# Mutating a nanobody against a DUF3077 domain-containing protein

The target is a DUF3077 domain-containing protein, or one domain of it: MPTLKRFSVQGTAVGSEQSIQLDEISILAEPDTLRALGEFLIKAATDMAADGLEHVHLQEVIEGFSHERHVDFIALNRALILPA

The starting nanobody, numbered sequentially rather than by an antibody scheme: EVQLVESGGGVVQPGGSLRLSCAASGFTISRYFLYWYRQAAGIERELIASIGQLGNTRYVDSVKGRFTISRDNSENTMYLQMNSLRAEDTGLYYCAAFRVDVDEDRTYRYWGQGTLVTVSS

Backbone model:
Amino acid sequence: MPTLKRFSVQGTAVGSEQSIQLDEISILAEPDTLRALGEFLIKAATDMAADGLEHVHLQEVIEGFSHERHVDFIALNRALILPA
Amino acid sequence: EVQLVESGGGVVQPGGSLRLSCAASGFTISRYFLYWYRQAAGIERELIASIGQLGNTRYVDSVKGRFTISRDNSENTMYLQMNSLRAEDTGLYYCAAFRVDVDEDRTYRYWGQGTLVTVSS
């Protein structure tokens, strides 16, 4: 059974420039879309390990991204974030 | 006050080049991810290039090989070199800065006001 190290999720309301911490997220999508989101995260993790990728946006990698139909996901490499 | 100010936009013929600048004030860019977005008329603003705190760059396919994002932390400025410009590159170009605060588990984002690039013959 894999265990998860610490992680967090932030969200930004439409029109806001500042994120808020989220306690829970709900992703409402059909199964093929959920699979595609999972594949995005797996690919991001692979690139982070292999190439030292700092972050990646969903909108950079999928065809036909639209804020009308989709929400952006930002995978952030916690190990490479410089301290304040 | 935190500001990002774009400059360098203008009118250019297809195949031409432009260099955009994004000057930051009120903060230092060293701890920020930096981005260029563009927005054509009637279309959503789209992310086209990013550069991380450690210099990693990424581009969407439509600009790969033609555009180059760079940062100069000592001048507190980010750049976008745009070569081989096409009509579809016409639009407002915005810079953005994004900071991660690992101690508070928060992110912040700031936007510039945009600079217009027009590619026409």
């Amino acid at each position: 059974m894999p265990t998860l190290k610490r992680f967090s999720v932030q969200g930004t309301a439409v029109g806001s420039e500042q994120s808020i911490q989220l306690d829970e997220i709900s992703i409402l999508a059909e199964p093929d879309t959920l699979r595609a989101l999972g594949e995005f995260l797996i690919k991001a993790a692979t690139d982070m390990a292999a190439d030292g990728l700092e972050h990646v946006h969903l909108q950079e990698v999928i065809e036909g991204f639209s804020h009308e139909r989709h929400v952006d996901f930002i995978a952030l490499n916690r190990a490479l974030i410089l301290p304040a | 006050e935190v500001q990002l100010v774009e400059s360098g936009g203008g009118v250019v013929q297809p195949g031409g080049s432009l260099r955009l600048s994004c000057a930051a004030s009120g903060f230092t860019i060293s701890r920020y991810f930096l981005y260029w977005y563009r927005q054509a008329a009637g279309i959503e603003r789209e992310l086209i290039a990013s550069i991380g705190q450690l210099g990693n760059t990424r581009y969407v396919d439509s600009v790969k090989g033609r555009f180059t994002i760079s940062r100069d932390n000592s001048e507190n400025t980010m750049y976008l070199q745009m070569n081989s410009l096409r009509a579809e590159d016409t639009g407002l170009y915005y810079c953005a800065a994004f900071r991660v605060d690992v101690d508070e588990d928060r992110t912040y984002r700031y936007w510039g006001q945009g600079t217009l690039v027009t590619v026409s013959s």

Every structure and binding effect described here is computed, and none has been measured.

## Trial 1: R58Y, D105R and R106K

What happens when the binder takes R58Y in CDR2 with D105R and R106K in CDR3?

The set is expected to reduce affinity, so the starting nanobody remains the working design. Binder R58 originally forms a salt bridge with target E60, and D105 pairs with target R6 and R78. Reversing the charge at 105 may cause repulsion, but the variant cannot be placed reliably and no mutation is isolated.

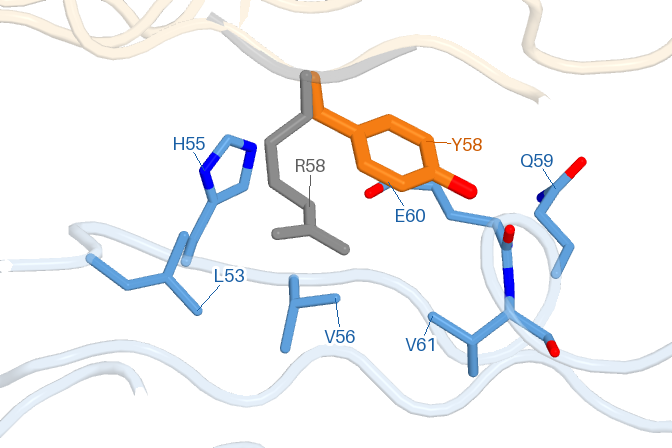
R58Y laid onto the earlier pose near target V56 and E60, with the old side chain gray, the new one orange and target residues blue. The close-ups each come from a single predicted structure, whose polar contacts are dashed; some don't hold up in repeat predictions, and the text doesn't count them.

## Trial 2: Y108F

Does removing a CDR3 hydroxyl through Y108F matter?

Predicted affinity is about the same, and the mutation is not kept. The tyrosine rests against target Q18, while phenylalanine finds no lasting contact, which suggests that this interaction contributes little here.

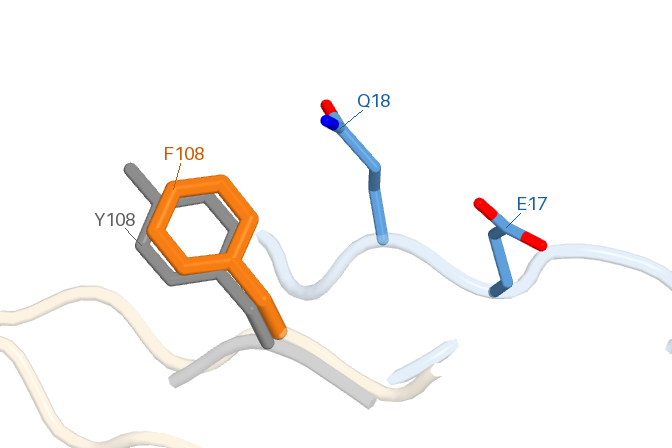
Y108F beside target E17 and Q18.

## Trial 3: R106A

What does trimming a CDR3 arginine with R106A do?

It is expected to leave affinity essentially unchanged and is set aside. Arginine only grazes target Q10 and S19, and alanine still grazes Q10, so there seems to be little to lose.

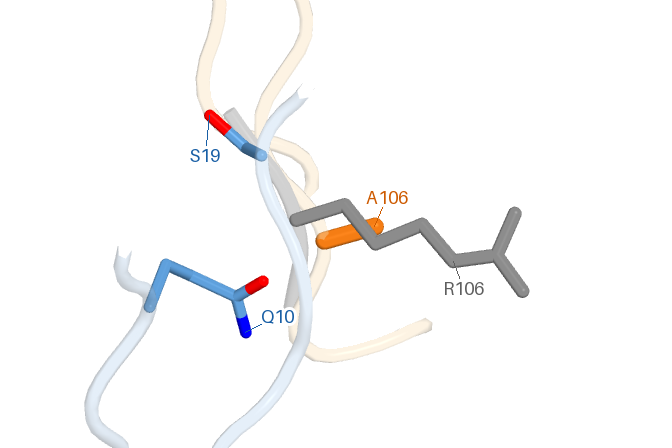
R106A near target Q10 and S19.

## Trial 4: R58S

How does the binder respond to R58S in CDR2?

No real change in affinity is expected, and R58 stays. Arginine lies along target L53, V56 and E60, whereas serine offers only a hydrogen bond to E60. A small polar partner for that carboxylate can apparently stand in for the salt bridge.

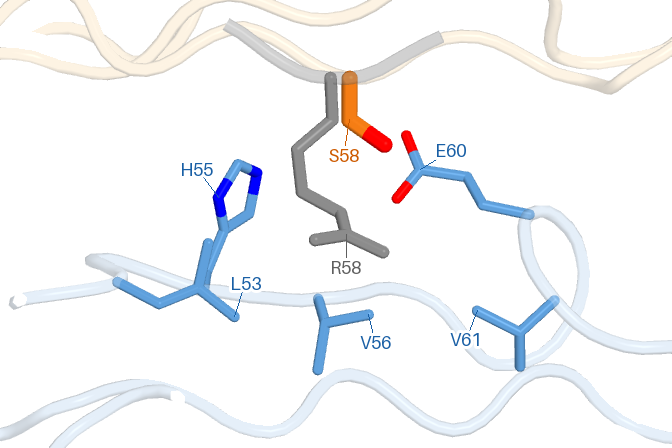
R58S with target L53, V56 and E60.

## Trial 5: V100Y

What follows when V100Y puts an aromatic ring into CDR3?

This mutation is expected to enhance affinity and enters the working design. Valine contacts target L76 and I81, while tyrosine spans L76 and Q10. Binder F33, D105 and T107 also gain contacts with target L76, Q21 and S19, respectively, so the larger side chain may help seat the surrounding loops.

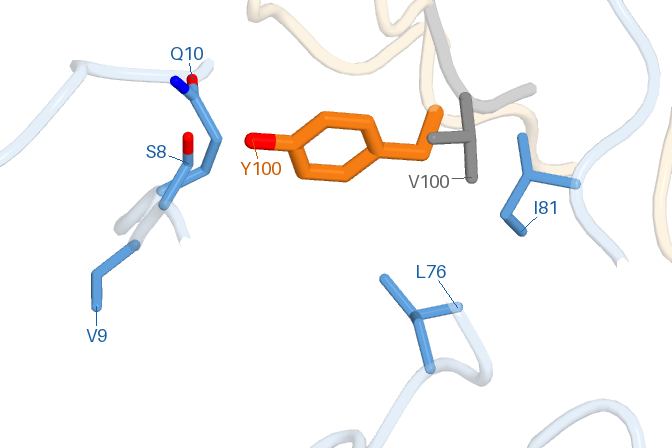
V100Y among target Q10, L76 and I81.

## Trial 6: Y108F

With Y100 in place, what is the effect of Y108F?

Expected affinity holds level, and the working design is unchanged. Neither ring keeps a steady hold on the target, which probably leaves the hydroxyl with little to do.

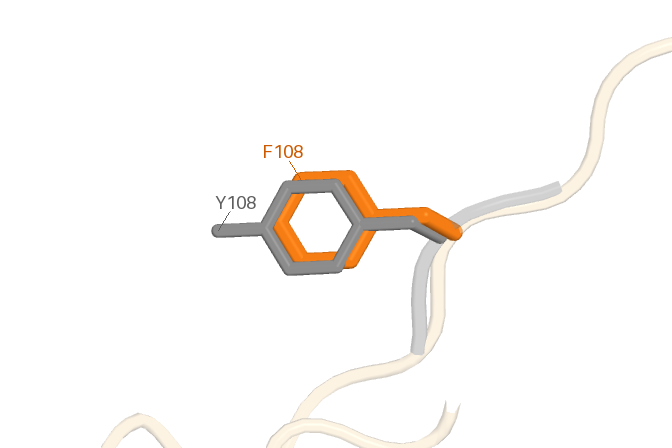
Y108F, with no target residue near enough to draw.

## Trial 7: V102S, E104F and R106A

How do V102S, E104F and R106A fare together in CDR3?

The variant is expected to be a much weaker binder and is dropped. Beforehand, V102 makes a hydrophobic contact with target I81, while binder E104 and R106 contribute little directly. Losing that contact may matter, but without a dependable modelled complex the cause stays open.

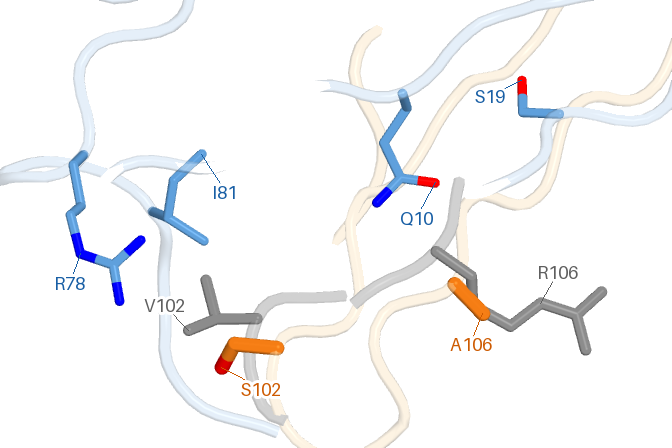
V102S and R106A with target Q10, S19, R78 and I81.

## Trial 8: S50N, Y108F and R109K

What comes of combining S50N in CDR2 with Y108F and R109K in CDR3?

Together they are expected to enhance affinity, and all three are carried forward. S50 only skims target H55 and E60, but the longer asparagine hydrogen-bonds to E60. Binder position 108 still has no steady partner, and 109 remains marginal near target E17. The new bond is a plausible explanation, though S50N is not tested alone.

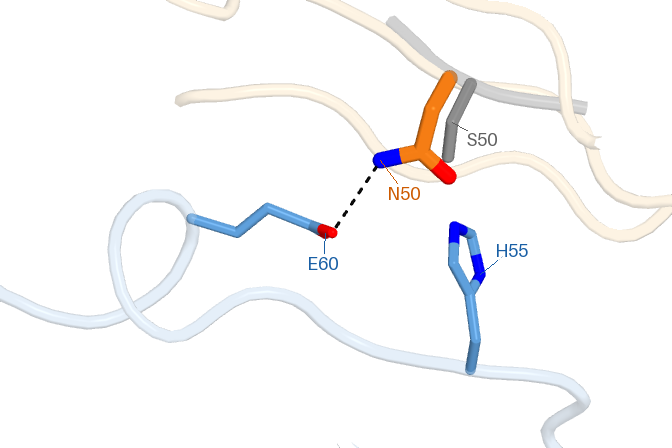
S50N beside target H55 and E60.

## Trial 9: D105Q, R106Q and T107H

What if three CDR3 neighbours change at once, as D105Q, R106Q and T107H?

A weaker binder is expected, so none is retained. Position 105 trades a hydrogen bond to target S8 for one to Q21. Histidine at 107 reaches target T12 but gives up threonine's Q10 contact and side-chain bond to S19. These losses may outweigh new hydrogen bonds from binder N56 and Y100.

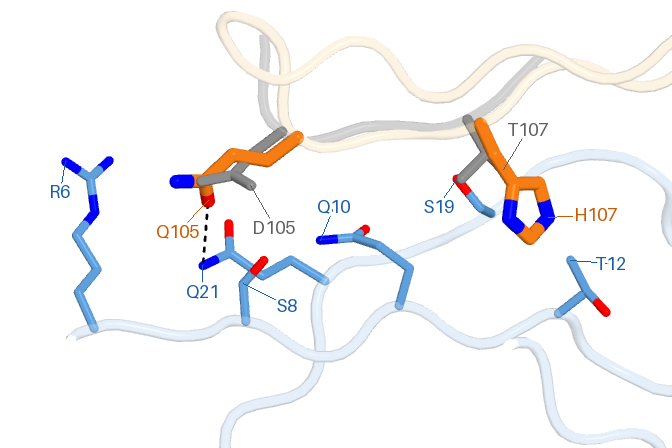
D105Q and T107H with target S8, Q10, T12, S19 and Q21.

## Trial 10: N50F, G55P and R58L

How does CDR2 respond to N50F, G55P and R58L?

These mutations are expected to reduce affinity sharply and are discarded. No trustworthy binding arrangement emerges. N50 and R58 are both polar partners of target E60, and hydrophobic replacements could leave its charge unsatisfied. Proline may also distort the turn beside target E54.

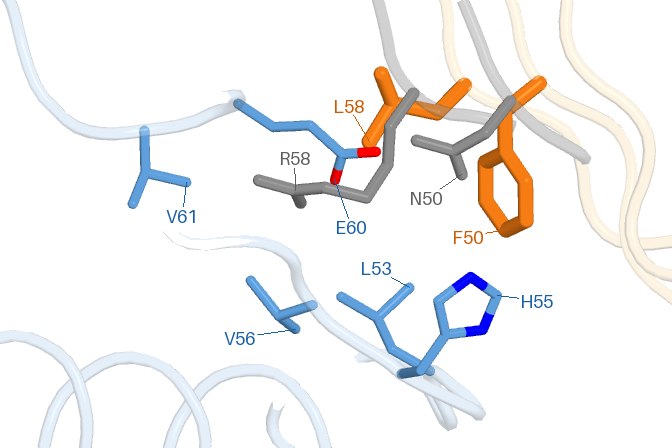
R58L and N50F around target H55, V56 and E60.

## Trial 11: F98R, V102S and E104F

What happens when V102S and E104F are paired with F98R in CDR3?

This variant is expected to be a stronger binder and becomes the working design. E104 has no steady contact, but phenylalanine settles against target S8, V9, Q10 and L76, with backbone bonds to Q10 and Q21. S102 exchanges the target I81 contact for hydrogen bonds to the L82 and A84 backbone. These gains seem to offset losing F98's packing against target I74 and L76.

Trial 7 shares two of these mutations, so their effect appears to depend on context: F98R, the retained R106 or the trial 8 mutations could make the difference.

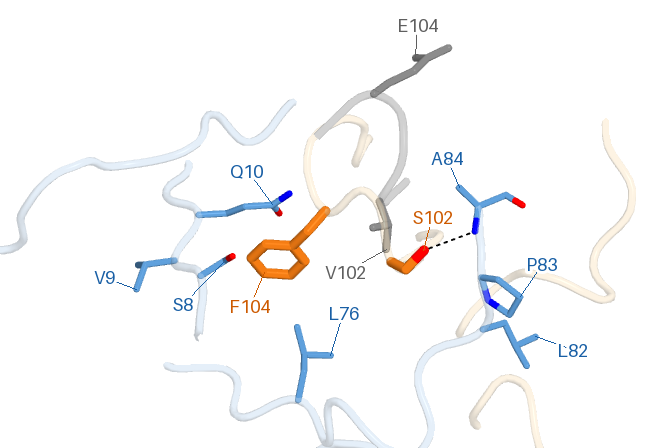
E104F and V102S near target Q10, L76, L82 and A84, with the old binder laid onto the new pose.

## Trial 12: Q53L, T107S and F108H

Where do Q53L in CDR2 and T107S and F108H in CDR3 lead?

They are expected to reduce affinity and are left behind. Position 53 loses its contact with target L82. Serine at 107 still bonds to target S19 but lets go of Q10. F108 by now lies against target E17 and Q18, and histidine keeps only E17. Several small losses may add up.

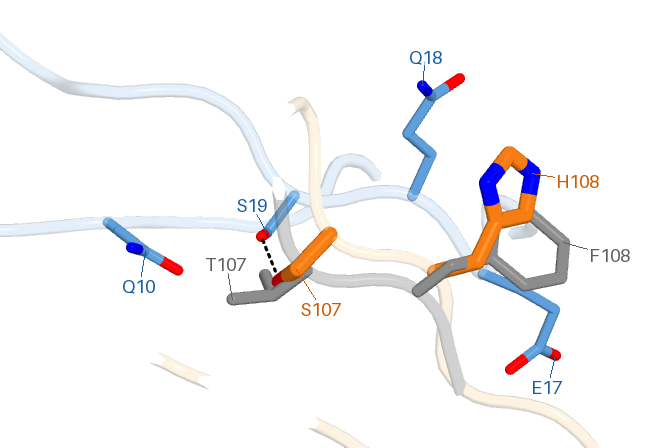
T107S and F108H with target Q10, E17, Q18 and S19.

## Trial 13: D101I

What does swapping a charged CDR3 residue for a hydrophobic one, D101I, do?

A far weaker binder is expected, and D101 stays. Aspartate merely rests against target A84, yet the variant has no convincing bound position. That contact does not explain so large an effect; perhaps aspartate supports the loop's shape.

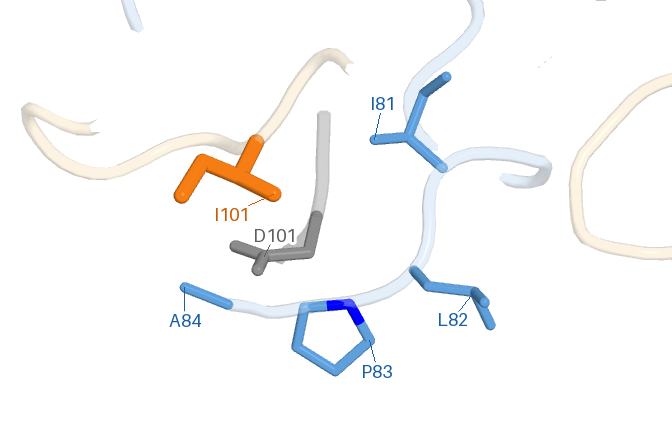
D101I near target I81, L82, P83 and A84.

## Trial 14: Q53A, R58M and F108H

How does the binder fare with Q53A and R58M in CDR2 plus F108H in CDR3?

The combination is expected to reduce affinity and is not adopted. Alanine loses target L82, and histidine again loses target Q18. Methionine retains target L53 but neither V56 nor the E60 salt bridge. Unlike serine in trial 4, it cannot donate a hydrogen bond to E60, although its share of the decline is unknown.

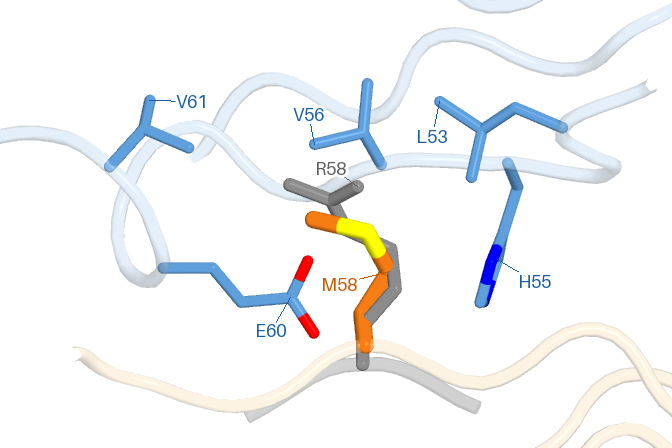
R58M with target L53, V56 and E60.

## Trial 15: N50S, F104R and F108Y

What results from F104R alongside the reversions N50S and F108Y?

This set is expected to reduce affinity greatly, and the working design stands. The variant's placement is uncertain, but arginine removes the ring lying against target V9 and L76, and serine probably forfeits the bond to target E60. The hydroxyl at binder 108, neutral earlier, is a less likely cause.

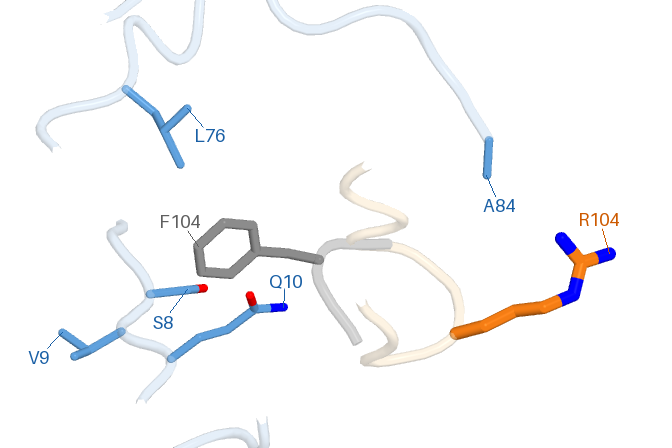
F104R laid onto the earlier pose near target S8, V9, Q10 and L76.

## Trial 16: G52N, N56R and T107Y

What is the effect of G52N and N56R in CDR2 with T107Y in CDR3?

The result is expected to be a much weaker binder and is rejected. Binder G52 and N56 sit by target E54, while T107 hydrogen-bonds to target Q10 and S19. Larger side chains could crowd both sites, but there is no reliable structure to confirm this.

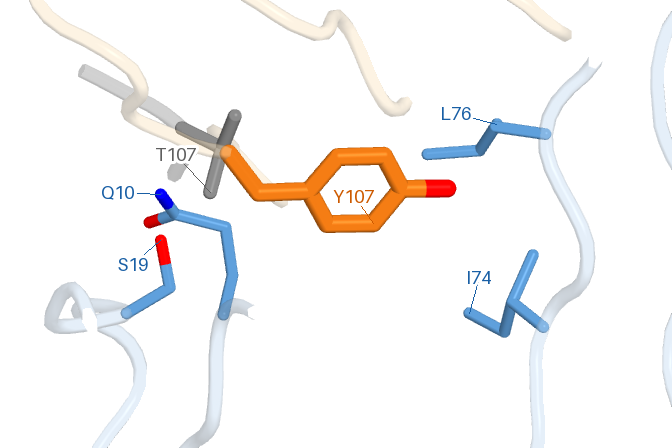
T107Y with target Q10, S19, I74 and L76.

## Trial 17: D101T, S102R and F104L

How does CDR3 take D101T, S102R and F104L?

Expected affinity falls steeply, so none is carried forward. The original residues hold target L82, A84 and the patch around V9 and L76. With the variant's binding mode unresolved, an altered loop, crowding at 102 and loss of the ring are all possible causes.

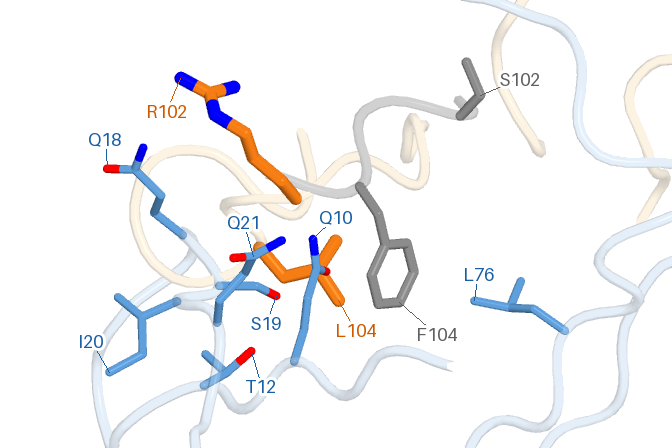
F104L and S102R laid onto the earlier pose, with target Q10, S19, Q21 and L76.

## Trial 18: Y100F

Does removing a CDR3 hydroxyl through Y100F matter?

The mutation is expected to reduce affinity, and tyrosine stays. Both rings contact target L76. Elsewhere, binder L47 loses a backbone bond to target Q59, and binder Y35 gains a hydrogen bond to target H57. The hydroxyl appears useful, but these contacts do not show why.

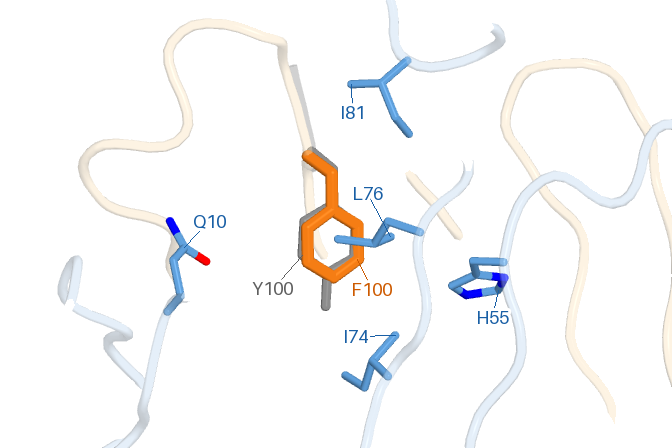
Y100F among target Q10, L76 and I81.

## What the predictions favor

The best design overall comes from trial 11: EVQLVESGGGVVQPGGSLRLSCAASGFTISRYFLYWYRQAAGIERELIANIGQLGNTRYVDSVKGRFTISRDNSENTMYLQMNSLRAEDTGLYYCAARRYDSDFDRTFKYWGQGTLVTVSS

It carries S50N, F98R, V100Y, V102S, E104F, Y108F and R109K. It is expected to be a much stronger binder than the starting nanobody, with moderate confidence in its modelled interface.

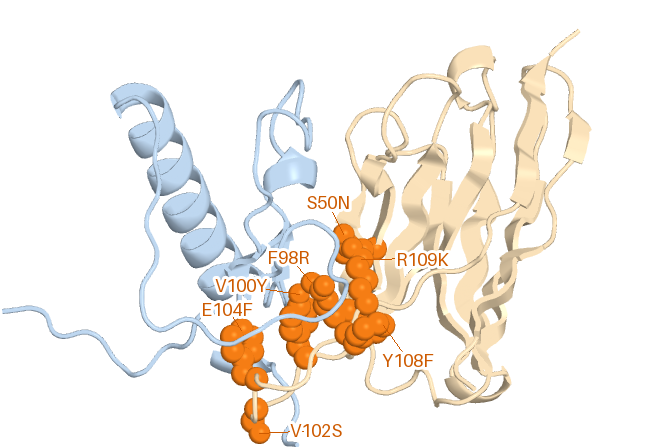
The final complex, with the target pale blue, the binder pale orange and side chains that differ from the start as orange spheres.

In CDR3, the predictions favor aromatic residues against target L76: tyrosine at 100 and, in the final combination with R98, phenylalanine at 104. They also favor aspartate at 101, a small hydrogen-bonding residue at 102 for the target's C-terminal backbone, and threonine at 107 for target Q10 and S19. Binder 108 accepts phenylalanine or tyrosine where tested alone.

In CDR2, they favor polar partners for target E60, such as N50 and R58, and an intact turn from Q53 to N56 around target E54. Binder R31, F33, Y35, E44 and L47 also carry the modelled interface but are never varied.

The predictions argue against D101I and Y100F individually. More tentatively, because the mutations come in groups, they argue against hydrophobic partners for target E60, bulky residues at binder 102 or 107, histidine at 108, and giving up the ring at 104.